User: The target is an OmpH family outer membrane protein from Hymenobacter.

Target sequence: MPFPVALLTTQAECDAALAALQRELREFTLNDEVLDLRADKSAERAQDRAKALQQAKDEVARLTPQVAAMTAGTREHRFLDRLLTQATRRVQDLSLPPAPGTKTPVDAFLQAVDGRQVAVQVPELEQAIQEVTNHRPTLAA

Starting minibinder: SETFVDRVGRAIEAAMDRVADRLVALFGRHPGLSNELKERLARAYARLNRRLDRIHQRMKERAEA

The predicted pose of the binder on its target:
């Protein structure tokens, strides 16, 4: 369903809307509750654990040389090191057999629902930005 | 005593630490995020970090002129 861009009747109104949408997309990208955009629920089905393990291994392989190349004591080094530690822990966790009381099918389903909600929001903002951008040149300055 | 430029430097450090904390928490809460998205967000952190450092450096140079 397209956005109601006809409500925007001047290029100045389009520019204001674009600025607000782009600001919201940037903040949305940094908000931890809305950044699960690429969680693919089909990837979490029959092969979810194996794919998650490989993804974590790939992340470790990418971060290890980046951390090693960074000057120790800088805030960027600390940030990347925290990400590397987190990815390393995830490899360790996914390499173990599931412990008794680990994630139930219901918990896995609800986690996938959460990921899908985030994945819907960014495309909606991107579509709105595109529709206003396309609408802008149809208006008088 | 501490100058205004020094206070800005500490504010940048605190703000970037908060951004780092949020990204680390996001990645931990959403382990299913694609590696491409994680890389994009980490690059965004790096760009913001460099921008703030450049602003702070310009303030230092102006204060010394």

Model: Nothing here is measured; every structure and every effect on binding is a model's prediction.

User: Suppose D17P were present. Would this become a poorer binder?

Model: Yes, a far poorer one, by prediction. The binder's D17 only grazes target R78, but with proline the model cannot place the binder reliably. Position 17 lies within the first helix, and proline lacks the backbone NH that helical hydrogen bonding needs, so the likely harm is to the fold.

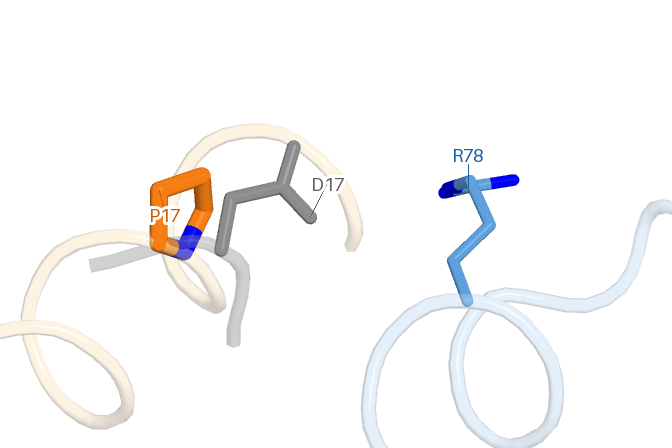
D17P laid onto the earlier design's pose near target R78, with the old side chain gray, the new one orange and target residues blue. The close-ups each come from a single predicted structure, whose polar contacts are dashed; the text follows the consensus of the predictions, so the two can differ.

User: Is L23I favourable or unfavourable for binding?

Model: Favourable, as modelled, so it enters the working design. Leucine and isoleucine at this first-helix position both rest against target F79, and the binder settles a little differently. Isoleucine is just as hydrophobic but branches nearer the backbone, which may improve the fit, though the contacts alone don't explain the gain.

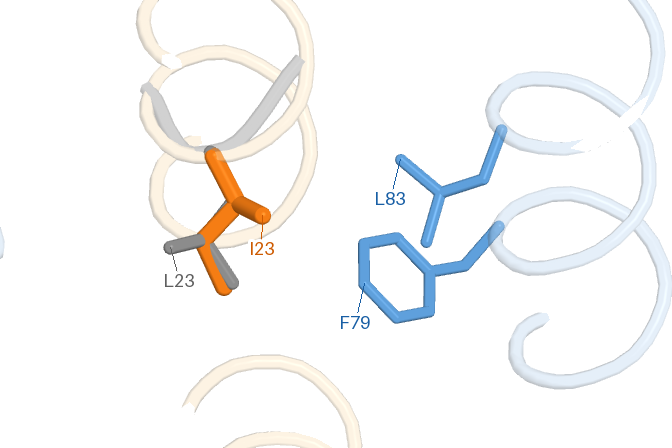
L23I beside target F79 and L83, with the old binder laid onto the new pose.

User: What's A42Y likely to do to binding?

Model: Likely diminish it, so alanine stays. In the binder's second helix, A42 hardly reaches target F79 and L83. Tyrosine meets F79 and L80 and hydrogen bonds to E76, but the binder moves. Its D17 gains a salt bridge to target R78, while its Y45 loses a hydrogen bond to the backbone of target R75. The long, rigid ring may fit only by disturbing its neighbours.

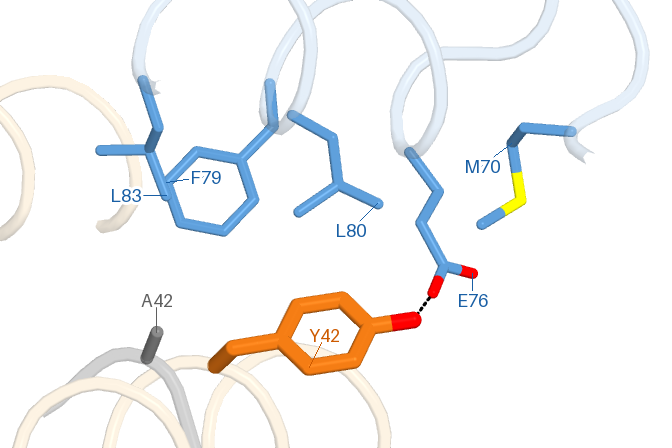
A42Y among target M70, E76, F79, L80 and L83.

User: Would you label R29G a gain, a loss or neutral?

Model: A predicted loss. R29, late in the binder's first helix, lies against target D114 and forms a salt bridge with it. Glycine keeps no lasting contact, and the binder repositions, with its D17 pairing with target R78. Both the missing charge pair and glycine's weak preference for helices could contribute.

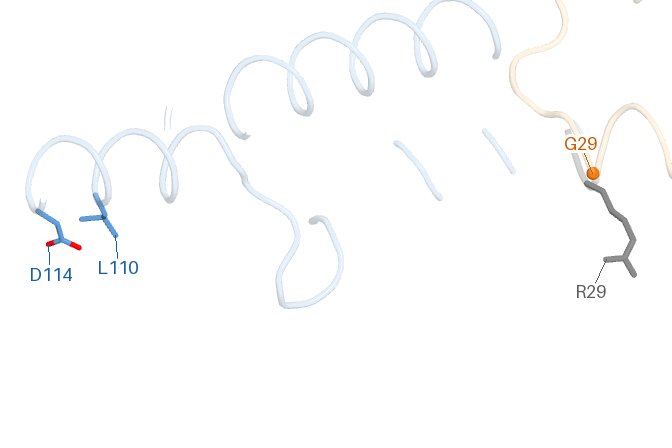
R29G near target L110 and D114.

User: Imagine a version that differs from the working design only by N49G. How would its affinity compare?

Model: Its predicted affinity is lower. N49, in the binder's second helix, leans on target R75 and hydrogen bonds to it, whereas glycine scarcely reaches it. As the binder moves, its L41 meets target L35 and its Y45 leans on R75, but Y45 loses its backbone hydrogen bond there and its contact with target E76. The amide probably helps anchor this stretch, and glycine may also loosen the helix.

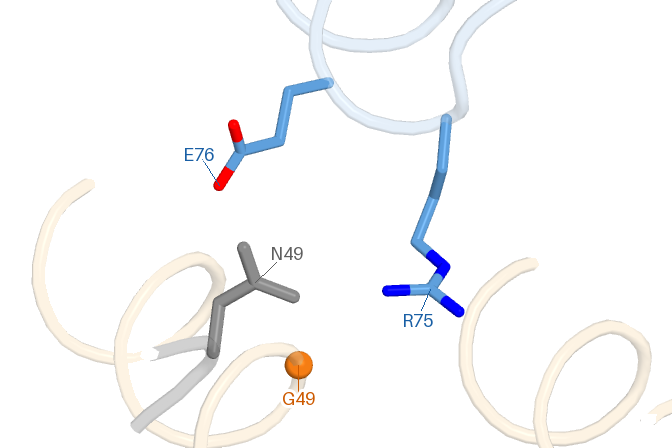
N49G beside target R75 and E76.

User: How does R7K change binding?

Model: It leaves predicted binding about as is, and the working design keeps arginine. R7, early in the binder's first helix, just brushes target L7. Lysine sits more snugly against it, and binder L37 picks up target E33. Both side chains are long and positive, which may be why the swap matters little.

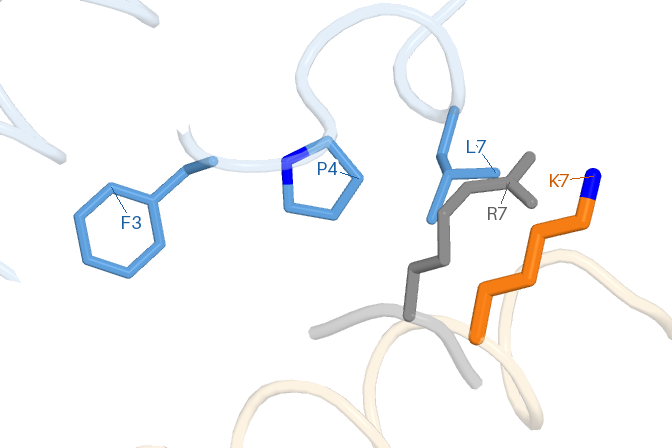
R7K near target F3, P4 and L7.

User: Suppose the binder carried R40P. Would it bind more poorly?

Model: Yes, the prediction is much poorer. Neither arginine nor proline holds a contact with the target here, yet the binder shifts and its L33 loses a backbone hydrogen bond to target Q55. Proline probably distorts the second helix, showing how a position without contacts can still matter.

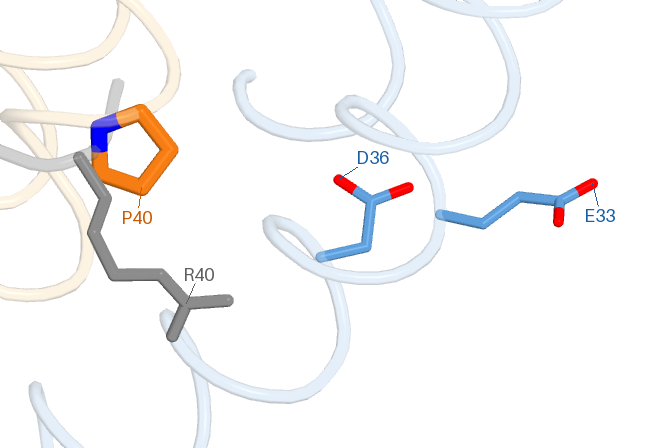
R40P with target E33 and D36.

User: State whether F4W is favourable or unfavourable.

Model: Neither; it looks neutral in the model and is not kept. F4, near the binder's N-terminus, has no consistent partner, while the larger tryptophan reaches target L7 and L8. The binder repositions, its D17 pairing with target R78 and its L52 and I55 meeting target L125 and L21. These extra contacts bring no clear predicted benefit.

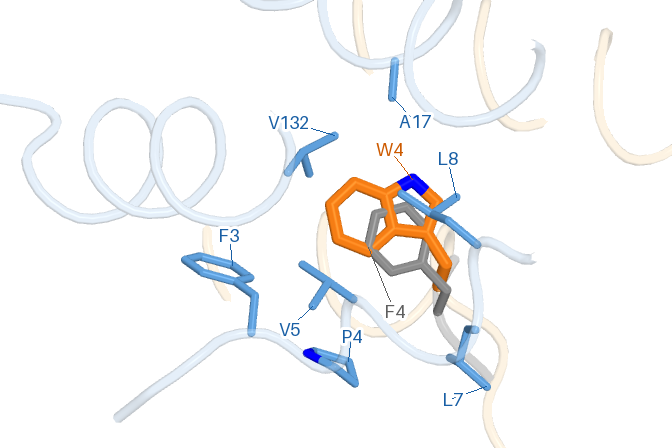
F4W with target F3, P4, V5, L7, L8, A17 and V132.

User: What's Y45R likely to do?

Model: Likely diminish binding severely. Y45, in the binder's second helix, lies against target E76 and F79 and hydrogen bonds to the backbone of R75. With arginine, the model finds no dependable binding arrangement. The ring's fit against F79 is probably important, and a positive charge may be unwelcome so near R75, even with E76 available.

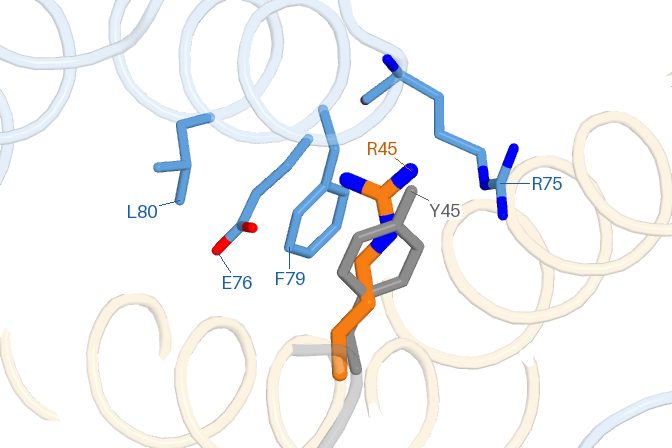
Y45R laid onto the earlier design's pose, with target R75, E76, F79 and L80.

User: Label F27Y as gain, loss or neutral.

Model: Loss, in the prediction. F27, in the binder's first helix, sits against target L83, and so does tyrosine, while binder R7 gains contact and a backbone hydrogen bond with target L7. The contacts don't account for the decline. Possibly the added hydroxyl is costly to bury beside a hydrophobic partner.

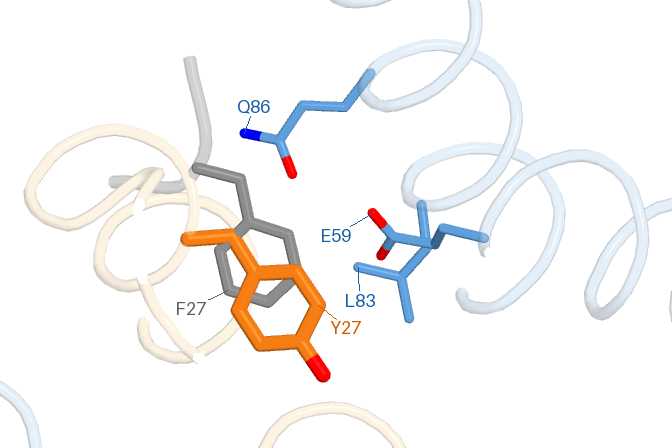
F27Y beside target E59, L83 and Q86.

User: Imagine the working design with only N35E added. How would affinity compare?

Model: Lower affinity is expected. N35, at the start of the binder's second helix, touches target Q55 and hydrogen bonds to its backbone. Glutamate instead forms a salt bridge with target R62 but presses against the negative E59. The binder moves, and its L33 loses its backbone hydrogen bond to Q55. Repulsion from E59 plausibly outweighs the new charge pair.

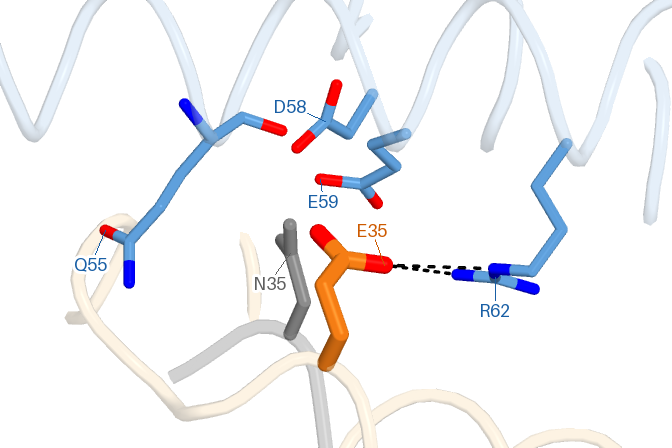
N35E among target Q55, D58, E59 and R62.

User: Explain briefly how A42I changes binding.

Model: It boosts predicted binding and joins L23I in the working design. Where alanine falls short, isoleucine nestles against target F79, L80 and L83. Binder V24 also reaches L83, binder E39 hydrogen bonds to target Q66, and binder N35 trades its hydrogen bond to Q55 for one to target R62. A compact hydrophobic side chain seems to fill this space without the disturbance tyrosine causes.

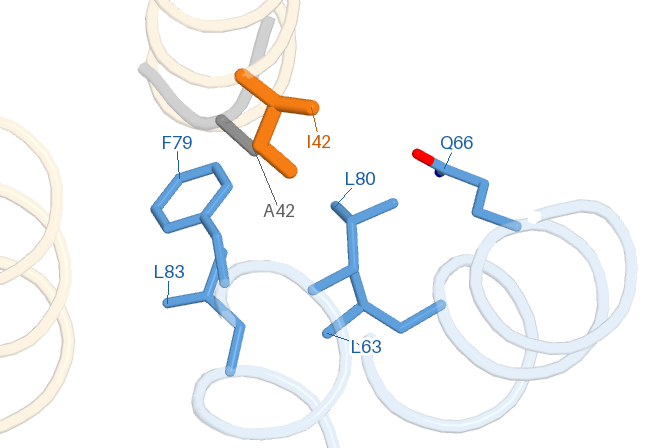
A42I among target L63, Q66, F79, L80 and L83.

User: Suppose N35W were present. Would the binder be poorer?

Model: No, the model makes it better, and the edit is carried forward. Binder N35 now touches and hydrogen bonds to target R62, while tryptophan spreads across E59, R62 and L63. The binder adjusts, and its E39 gives up the salt bridge to R62 and the hydrogen bond to Q66. The broad ring probably compensates by covering leucine and the carbon stems of the charged residues, without glutamate's repulsion.

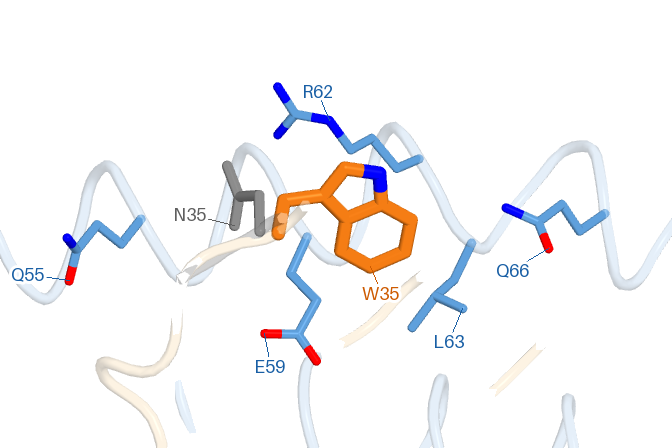
N35W among target Q55, E59, R62, L63 and Q66.

User: Is E13Q favourable or unfavourable?

Model: Neither; it is predicted to be roughly neutral, so glutamate stays. E13, in the binder's first helix, forms salt bridges with target R75 and R78. Glutamine loses those but lies along R75 and hydrogen bonds to it. A neutral polar partner appears sufficient here.

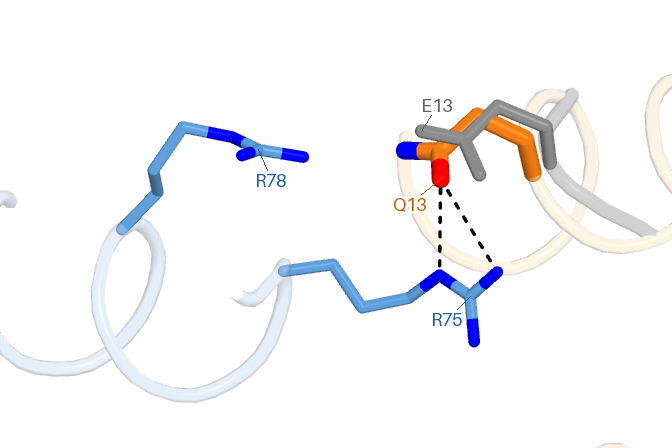
E13Q beside target R75 and R78.

User: What's I42R likely to do to binding?

Model: Likely diminish it greatly, so isoleucine remains. Binder I42 rests on target F79 and L83. Arginine keeps both, reaches L63 and hydrogen bonds to Q66, but the binder is displaced and its V24 loses target L83. Forcing a long, charged side chain into a hydrophobic patch probably costs more than the additions return.

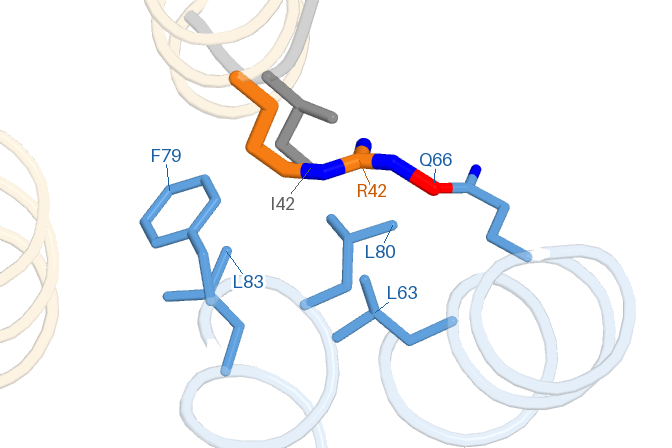
I42R among target L63, Q66, F79, L80 and L83.

User: Is D21Q a gain, a loss or neutral?

Model: About neutral, as computed, and it is not adopted. D21, in the binder's first helix, forms a salt bridge with target R82, which glutamine only skims. That pair seems to add little, perhaps because water competes for both charges.

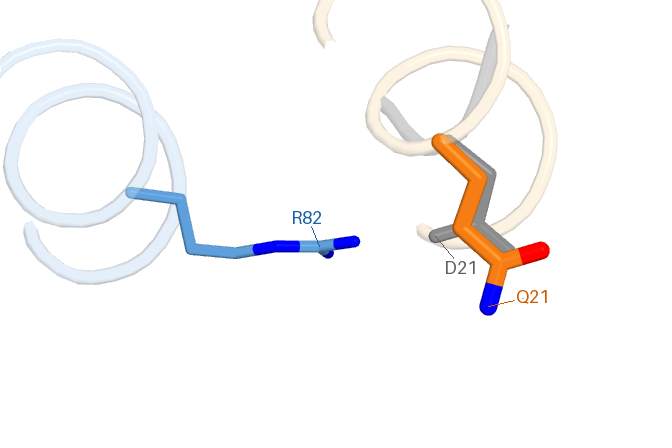
D21Q beside target R82.

User: Which design is best overall, and what does this target want?

Model: The best is L23I/N35W/A42I, predicted to bind far better than the start, with a confidently modelled interface.

Final sequence: SETFVDRVGRAIEAAMDRVADRIVALFGRHPGLSWELKERLIRAYARLNRRLDRIHQRMKERAEA

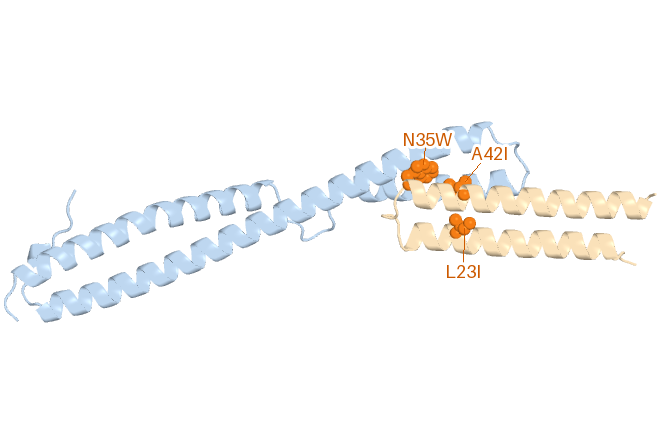
The whole final complex, with the target pale blue, the binder pale orange and the side chains that differ from the start as orange spheres.

The predictions favor hydrophobic cover for target F79 and L83, supplied by binder A20, I23, V24, F27, I42 and Y45. Isoleucine is preferred to leucine at 23, and to alanine, tyrosine or arginine at 42. Phenylalanine beats tyrosine at 27, and tyrosine far outdoes arginine at 45. At 35, a broad aromatic ring across target E59, R62 and L63 does best.

Around that core, the predictions favor keeping binder N49 as a hydrogen-bonding partner for target R75, and arginine over glycine at 29. The salt bridges from binder E13 and D21 look dispensable individually, while those from K38 to target E59 and D53 to target R75 are untested. Extra contact at binder positions 4 and 7 brings no clear return.

The predictions argue against proline or glycine at the helical positions tried, arginine in the hydrophobic patch, and a negative charge at 35 beside target E59.